The target is the retrotransposon gag domain-containing protein of Austropuccinia psidii MF-1.

Target sequence: MPRHSAPLTEEKTSVKGSLTPFLGETPICETDIPKLEECPTFSGEGEYNHIELISTIDMLQEDFNIPDEIIVGKLHSFFTKTAKKWYYKMRLDHGKHDWPWWKCEIITKWANNSWIFKIENAFESSIFNSEKDKPLTWFLKKKDKLSALHPDMSDSMINMKVLSRCGG

Starting minibinder sequence: SEERLRAIAAEFAEEQLAFMREKSKRHPRMGRVVDRADEKLREAIAAPEGFLDTFFRVLGRFHNFFAGLPQ

The two are predicted to dock like this:
């Protein structure tokens, strides 16, 4: 029933709408969520990691219960440079869609063979240096690289594989 | 022991939260993300089972967010 503009969860949090139509305020967006326009951005250039972009947006949506419509409506602010040009072309060619659709398209565009090769090299060349590295911080960075290569792998499997590389 | 692992994780969480708070000084509207990270890390450390996997997933997610904020 309530699900029109608010597929947020089951409940219709977005039905809160404007109780006072002339205020012009967005009652659901202001004090309870971070400002999406100030979040980390993705340029698609250099040593980019589109998995970090996806993880950021997933975190924001999950942890702050942000409706999909708001995510997609502000999605343009997460892109810069080359990626922003790609974003607007995708909007022109395919329309607005939803966040799951954009997630798939980002992966399709940016997880190319050159990028995979770079991440594999970075993972293999990351060696713990007890004089410069803190153990847990180094572990997280090495884990990030493996997770980027295997986005569907479980946390337990990722952790196990990183730990096995520490010993041999 | 698991109790010692939780204590080590708590110490690392405090170091990472300090990093996040420092980054948020230049991004004051991100204070809510720091608060949320604090809540999620405490929940992960307190979890009766599987706490390390959840802890590292939560920590990595929030660390990457703040590391990605502009200087």
């Amino acid at each position: 029933m309530p699900r029109h503009s608010a597929p947020l969860t089951e409940e219709k949090t977005s039905v809160k709408g404007s109780l006072t139509p002339f205020l012009g305020e967005t009652p659901i967006c202001e004090t309870d969520i971070p400002k999406l326009e100030e979040c980390p951005t993705f340029s698609g250039e250099g040593e980019y990691n589109h998995i970090e972009l996806i993880s950021t947006i997933d975190m924001l949506q999950e942890d702050f219960n942000i409706p999909d419509e708001i995510i997609v409506g502000k999605l343009h602010s997460f892109f810069t440079k080359t990626a922003k040009k790609w974003y607007y072309k995708m909007r022109l060619d395919h329309g607005k869609h939803d966040w799951p659709w954009w997630k798939c398209e980002i992966i399709t565009k940016w997880a190319n063979n050159s990028w995979i090769f770079k991440i594999e090299n970075a993972f293999e060349s990351s060696i713990f240096n007890s004089e410069k590295d803190k153990p847990l911080t180094w572990f997280l960075k090495k884990k990030d690289k493996l997770s980027a290569l295997h986005p569907d792998m479980s946390d337990s499997m990722i952790n196990m594989k990183v730990l096995s590389r520490c010993g041999g | 022991s698991e109790e010692r692992l939780r204590a080590i994780a708590a110490e690392f969480a405090e170091e990472q939260l300090a990093f996040m708070r420092e980054k948020s000084k230049r991004h004051p509207r991100m204070g809510r993300v720091v608060d949320r990270a604090d809540e999620k890390l405490r929940e992960a450390i307190a979890a009766p089972e599987g706490f390390l996997d959840t802890f590292f997933r939560v920590l990595g997610r929030f660390h990457n967010f703040f590391a990605g904020l502009p200087q």

All structures and binding effects described here are inferred by computation, and none has been measured.

The first trial makes the change E15D in helix 1 of the binder, where the glutamate has no lasting contact with the target. Carrying E15D, the modelled complex appears about as stable as that of the parent sequence, meaning the best design so far. The aspartate also finds no steady partner, so shortening this side chain while keeping its charge probably matters little. The starting design remains the parent.

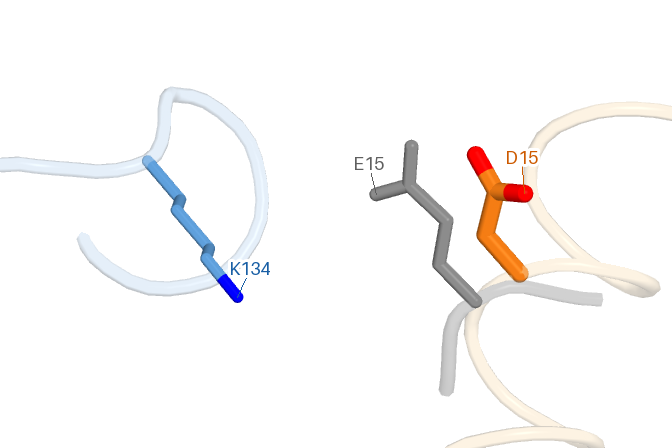
E15D near target K134, with the old side chain gray, the new one orange and the target's residues blue. The close-ups each come from a single predicted structure, whose polar contacts are dashed; a bond that most other predictions lack is treated as absent in the text.

The change F56L, in helix 3, replaces a phenylalanine that rests against target F139. Relative to the parent sequence, F56L makes the predicted interaction stronger. Leucine keeps the contact with F139, while binder H27 gains a hydrogen bond to target E38 and binder R32 gains one to the backbone of target D32. A smaller hydrophobic group may let the binder settle more favorably. F56L is carried forward.

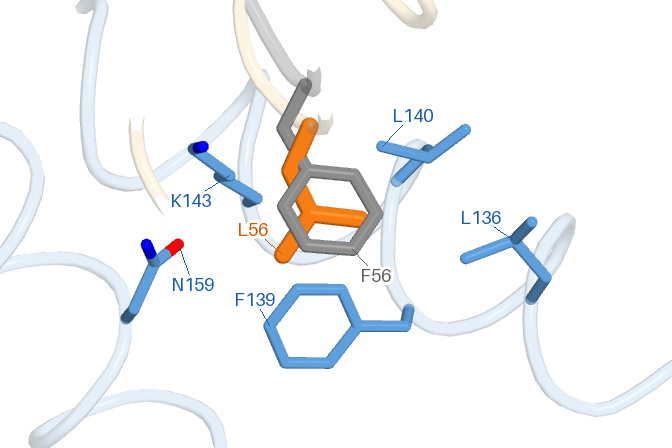
F56L among target L136, F139, L140, K143 and N159.

The next trial combines D53A and G68R in helix 3. Binder D53 lies against target D155 and S156 and hydrogen-bonds to N159, whereas G68 only grazes target P40. This variant, set against the parent sequence, is predicted to be a weaker binder. The arginine reaches target P40, forms a salt bridge with E52, and hydrogen-bonds to T56 and the E52 backbone. The alanine, however, scarcely meets the target, and binder H27 and R29 lose their links to target E38 and E30. These losses may outweigh the gains, although the pair does not separate the two effects.

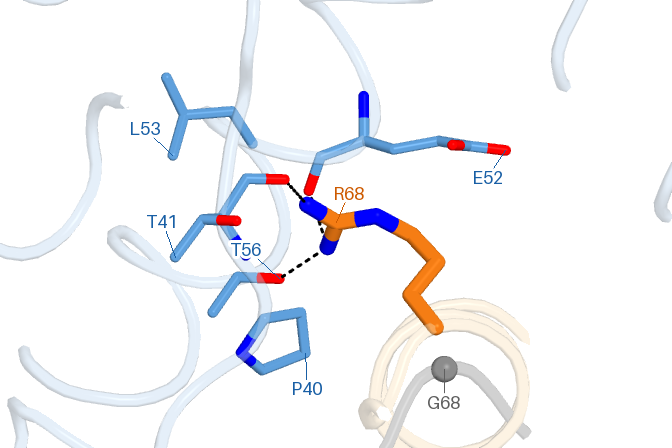
G68R beside target P40, T41, E52, L53 and T56.

F65Y adds a hydroxyl to a helix 3 ring that sits on target C39, P40 and T56. What F65Y does to predicted binding is weaken it greatly. No reliable bound arrangement emerges, so the tyrosine's contacts cannot be described. Plausibly, the site offers neither room nor a hydrogen-bonding partner for the hydroxyl.

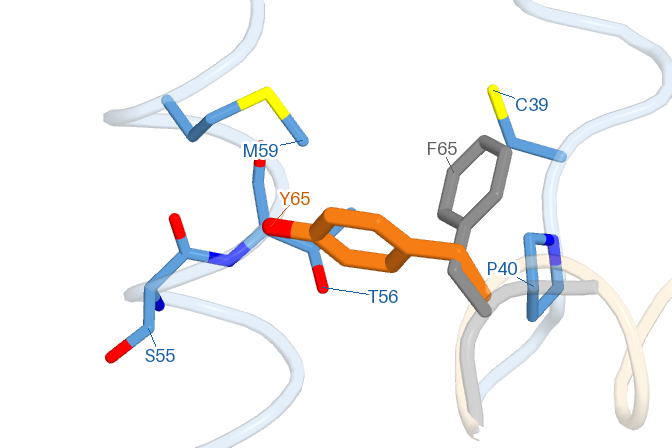
F65Y laid onto the earlier design's pose, with target C39, P40, S55, T56 and M59.

M30A and D53A are then tried together. Binder M30, in helix 2, touches target E38 and C39, and D53 engages target D155, S156 and N159. The binder bearing both alanines is expected to stick less well than the parent sequence. Neither alanine holds a contact, and the binder adopts a different pose. Trimming side chains at separate parts of the interface may remove the restraints that orient it.

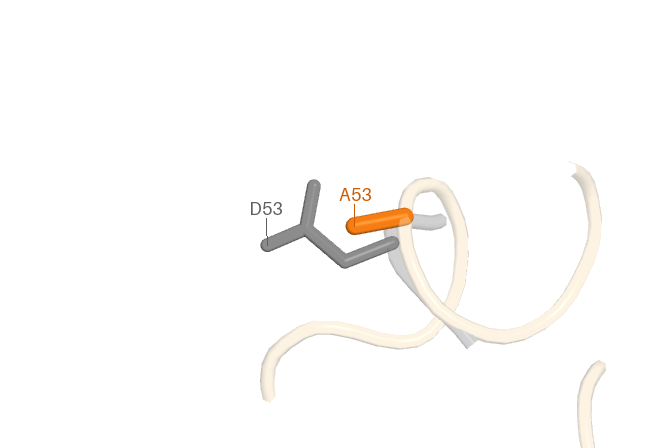
D53A with the old binder laid onto the new pose, and no target residue close enough to draw.

D53S alters only the aspartate that meets target D155, S156 and N159. What D53S produces is weaker predicted binding. Serine merely brushes D155 and N159, and the hydrogen bonds from binder H27 and R32 to target E38 and D32 disappear. Polarity alone seems insufficient: serine, like alanine, is probably too short to reproduce the aspartate's bond to N159.

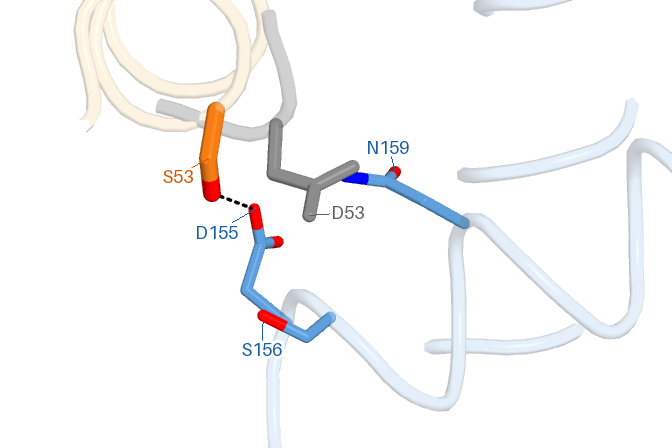
D53S beside target D155, S156 and N159.

M30I puts a branched side chain in place of the methionine lying on target E38 and C39. Carrying M30I, the modelled complex appears about as stable as the parent's. Isoleucine retains only the E38 contact. Binder R29 gives up target E30 for a backbone hydrogen bond with target K35, which also brings like charges together, and binder H27 loses its bond to E38. A hydrophobic group of similar size seems tolerable, but the parent keeps methionine.

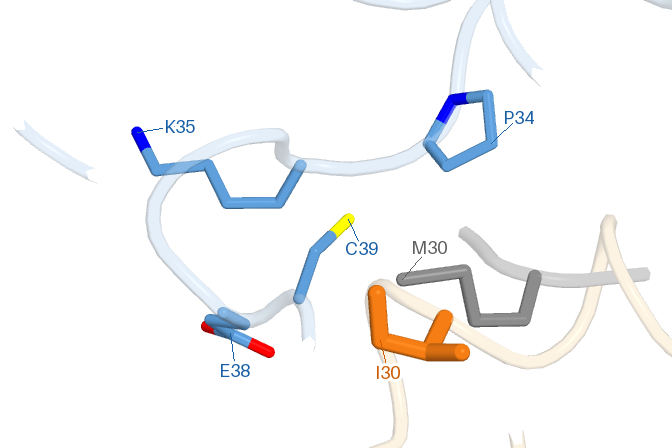
M30I beside target P34, K35, E38 and C39.

R29S changes the neighboring helix 2 arginine, which hydrogen-bonds to the backbone of target E30 and I33 and lies along E30, P34 and K35. Relative to the parent sequence, R29S makes the predicted interaction far stronger. Serine fits against P34 and K35 and hydrogen-bonds to the K35 backbone. A small neutral residue probably suits this target loop because it can approach the main chain without placing a positive charge beside the lysine. R29S joins F56L in the parent.

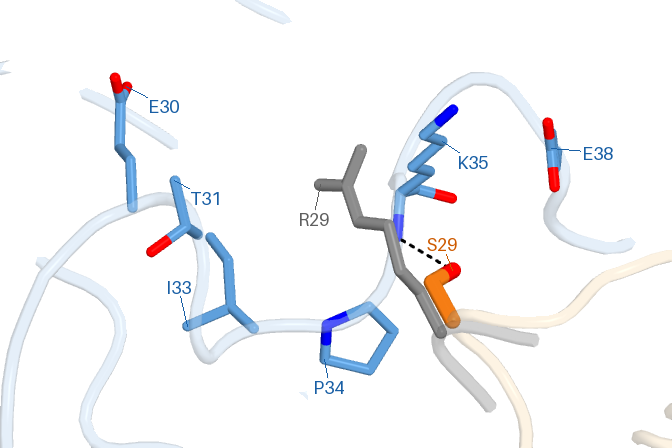
R29S with target E30, T31, I33, P34, K35 and E38.

Another trial pairs M30S with L59W. Binder M30 now contacts target P34, E38 and C39, while L59, in helix 3, meets target L136 and L140. This variant, set against the parent sequence, is predicted to be a much weaker binder. It cannot be placed on the target with confidence. Serine may leave a gap and tryptophan may crowd the target leucines, but their shares in the loss are unknown.

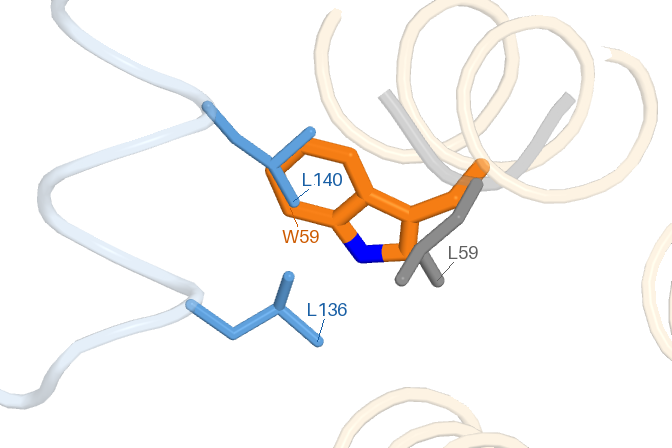
L59W beside target L136 and L140.

N64Y replaces a helix 3 asparagine that touches target E52 and hydrogen-bonds to both E52 and D144. What N64Y does to computed binding is weaken it. Tyrosine still leans on E52 but makes neither hydrogen bond. New contacts from binder Q16, R36 and H63 to target L136, D63 and L140, respectively, do not compensate. The compact amide seems better shaped to bridge the two carboxylates.

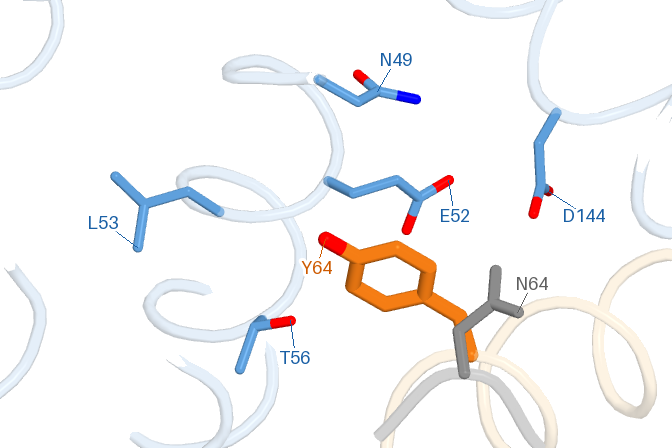
N64Y among target N49, E52, L53, T56 and D144.

R61A truncates a helix 3 arginine that hydrogen-bonds to target S55 and rests on M59. The binder bearing R61A is expected to stick about as well as the parent sequence. Alanine makes no steady contact, and binder F65 loses touch with target M59. Binder R36, meanwhile, exchanges its bond to the backbone of target D63 for a salt bridge with that residue, which may offset the losses. The parent retains R61.

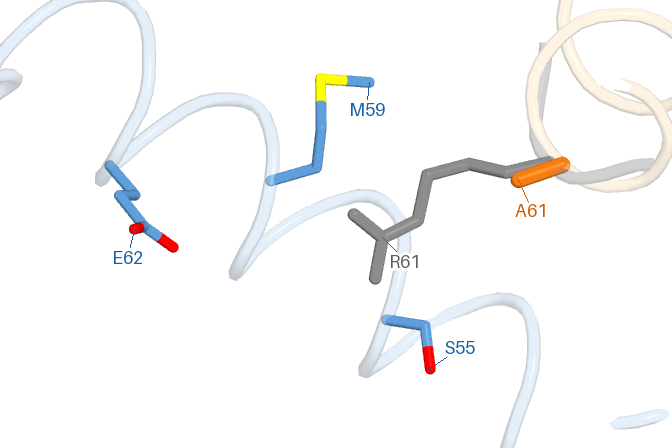
R61A beside target S55, M59 and E62.

L59W is next combined with F65S. Binder L59 lies on target L136 and L140, and F65 nestles among target C39, P40, T56, M59 and L60. What the pair produces is far weaker predicted binding. With no dependable pose, any explanation is tentative: serine cannot fill the space left by the ring, and tryptophan may be too large for the leucine's place. Either change could be responsible.

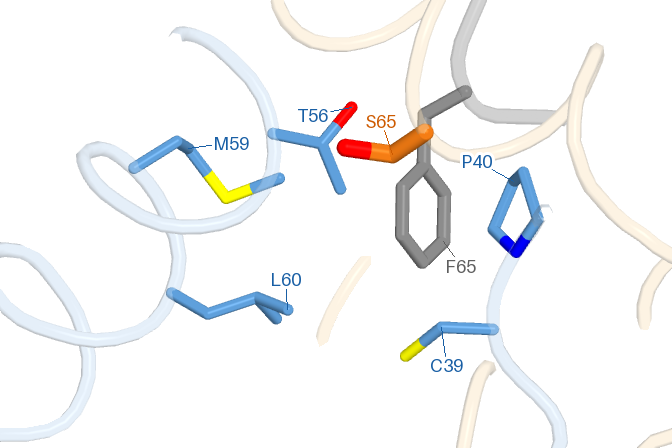
F65S laid onto the earlier design's pose, with target C39, P40, T56, M59 and L60.

M30L comes together with L56F, which restores the starting phenylalanine. In the parent, M30 touches target P34, E38 and C39, and L56 touches target F139. Carrying both changes, the modelled complex appears less stable than the parent's. Binder L30 reaches only E38, which gains a hydrogen bond from binder S29 but loses contact with binder H27 and P70. The phenylalanine spreads over target L136, F139 and L140, so broader contact does not guarantee a better design. The result agrees with the earlier preference for L56, though M30L may contribute.

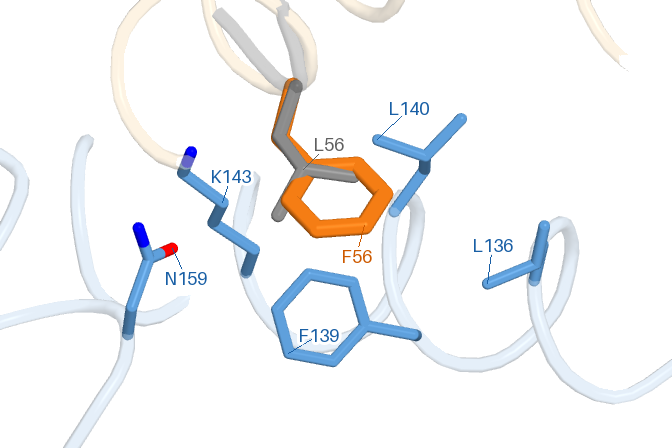
L56F among target L136, F139, L140, K143 and N159.

F65H changes only the ring lying among target C39, P40, T56, M59 and L60. Relative to the parent sequence, F65H makes the predicted interaction far weaker. Histidine holds no lasting contact, the pose shifts, and binder H27 and S29 lose their hydrogen bonds to target E38 and K35. Together with the tyrosine result, this suggests that the site needs a nonpolar ring, and that aromatic character alone is not enough.

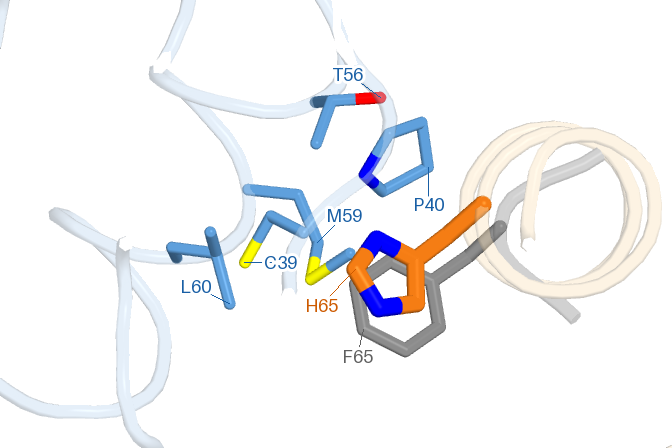
F65H with target C39, P40, T56, M59 and L60.

M30R introduces a positive charge where methionine meets target P34, E38 and C39. The M30R variant, set against the parent sequence, is predicted to be a much weaker binder. Arginine only skims E38 and forms no salt bridge with it. Binder H27 and R32 lose contacts, while R36, K40 and R61 gain others. The site seems to need nonpolar packing, even with an acidic residue at its edge.

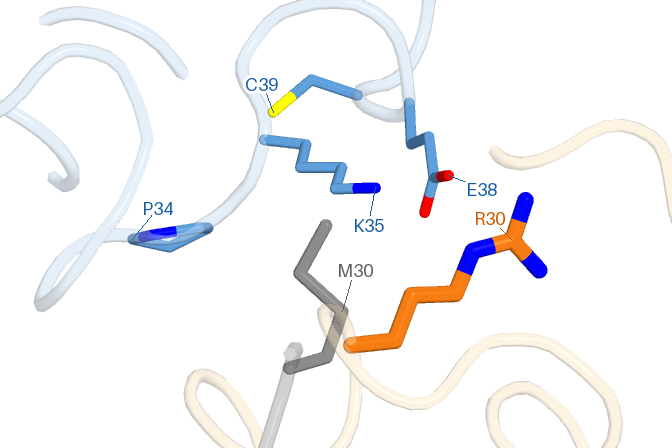
M30R beside target P34, K35, E38 and C39.

The next trial joins E43A in helix 2 with F62Y in helix 3. Binder E43 has no steady partner on the target, and F62 rests on target M59. What the pair does to predicted binding is strengthen it. Tyrosine preserves the M59 contact and adds a hydrogen bond to target D63, while A43 remains unengaged. Binder E15 also gains a salt bridge with target K134, and binder R36 and L56 gain contact with target F64 and L140. A hydroxyl with an acceptor in reach is a plausible cause, but alanine may also stabilize its helix, and neither change is tested alone. Both are carried forward.

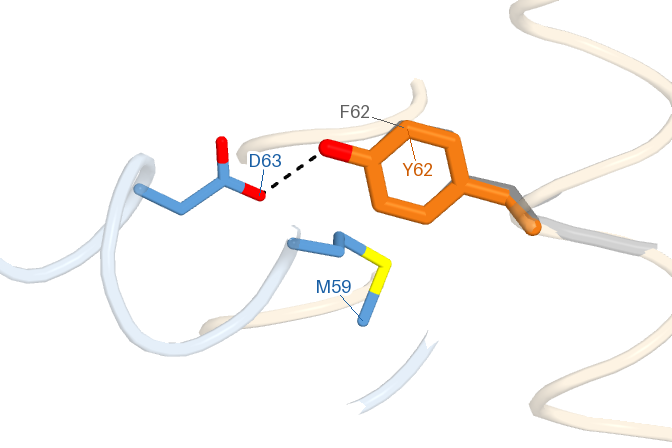
F62Y beside target M59 and D63.

M30N substitutes an amide for the methionine that contacts target P34, E38 and C39. The binder bearing M30N is expected to stick less well than the parent sequence. Asparagine hydrogen-bonds to the E38 backbone, and binder S29 replaces H27 as a hydrogen-bonding partner of that glutamate. The contacts of binder E15 and L56 with target K134 and L140 lapse. The new polar bond apparently does not repay the lost hydrophobic packing.

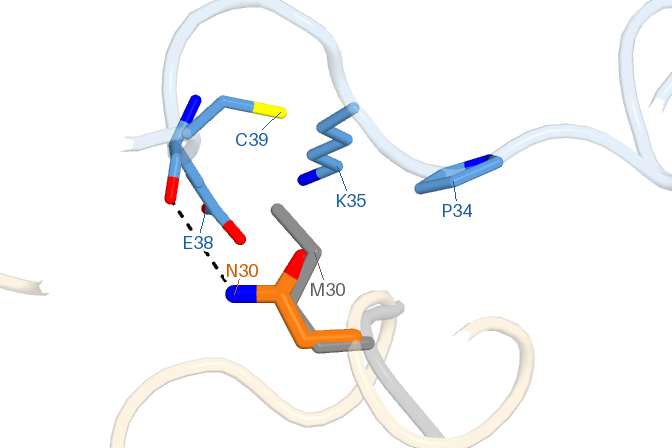
M30N beside target P34, K35, E38 and C39.

L69K alters the loop after helix 3, where leucine covers target C39 and P40. What L69K produces is weaker computed binding. Lysine makes only glancing contact with target T41, and the same rearrangements around target E38, K134 and L140 appear as with M30N. Its charged end probably favors water over this nonpolar patch.

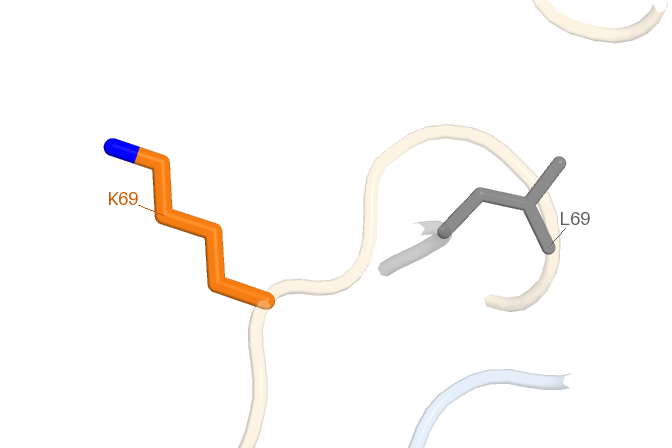
L69K with the old binder laid onto the new pose, and no target residue close enough to draw.

R32A shortens a helix 2 arginine that lies against target D32 and F64. Carrying R32A, the modelled complex appears about as stable as the parent's. Alanine still touches F64. Binder V33 and D53 gain contact with target M59 and D155, while the links to target K134 from E15 and to target L140 from L56 are lost. The arginine's long, charged end seems dispensable, and the parent is unchanged.

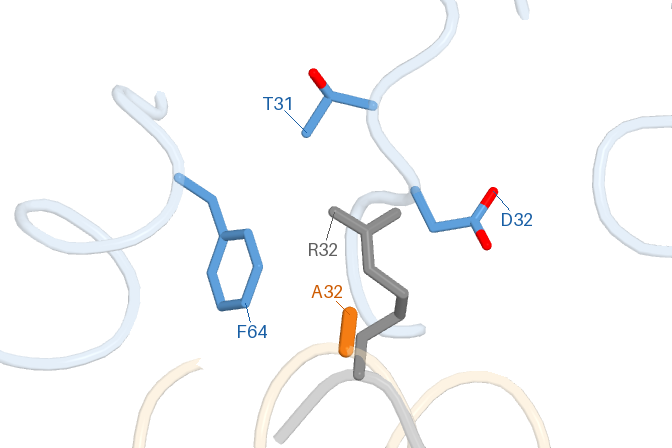
R32A beside target T31, D32 and F64.

The best design overall carries R29S, E43A, F56L and F62Y. It is predicted to bind far better than the start, and its interface is modelled with confidence.

Final sequence: SEERLRAIAAEFAEEQLAFMREKSKRHPSMGRVVDRADEKLRAAIAAPEGFLDTFLRVLGRYHNFFAGLPQ

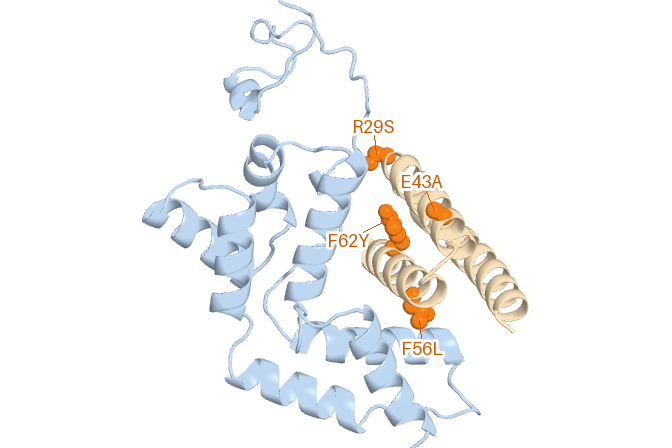
The final complex, with the target pale blue, the binder pale orange and side chains that differ from the start as orange spheres.

Against this target, the predictions favor a nonpolar center built on binder F65, M30 and L69, which gather around target C39 and its neighbors. Position 65 does best with phenylalanine, and a more polar ring costs a great deal. Position 30 favors methionine and tolerates isoleucine, whereas asparagine and especially arginine are best avoided. Position 69 prefers leucine to lysine. Against target L136, F139 and L140, the favored design has leucines at binder positions 56 and 59. Phenylalanine does less well at 56, and tryptophan at 59 is suspect, although it appears only alongside other changes.

Around these patches, the predictions favor polar side chains whose length matches a nearby partner: binder S29 for the backbone of target K35, D53 for target S156 and N159, and N64 for target E52 and D144. Binder Y62, which reaches target D63, is favored in company with A43. The arginines at binder positions 32 and 61 can each be shortened with little predicted effect, so the short hydrogen-bonding residues and the hydrophobic center are the features to preserve.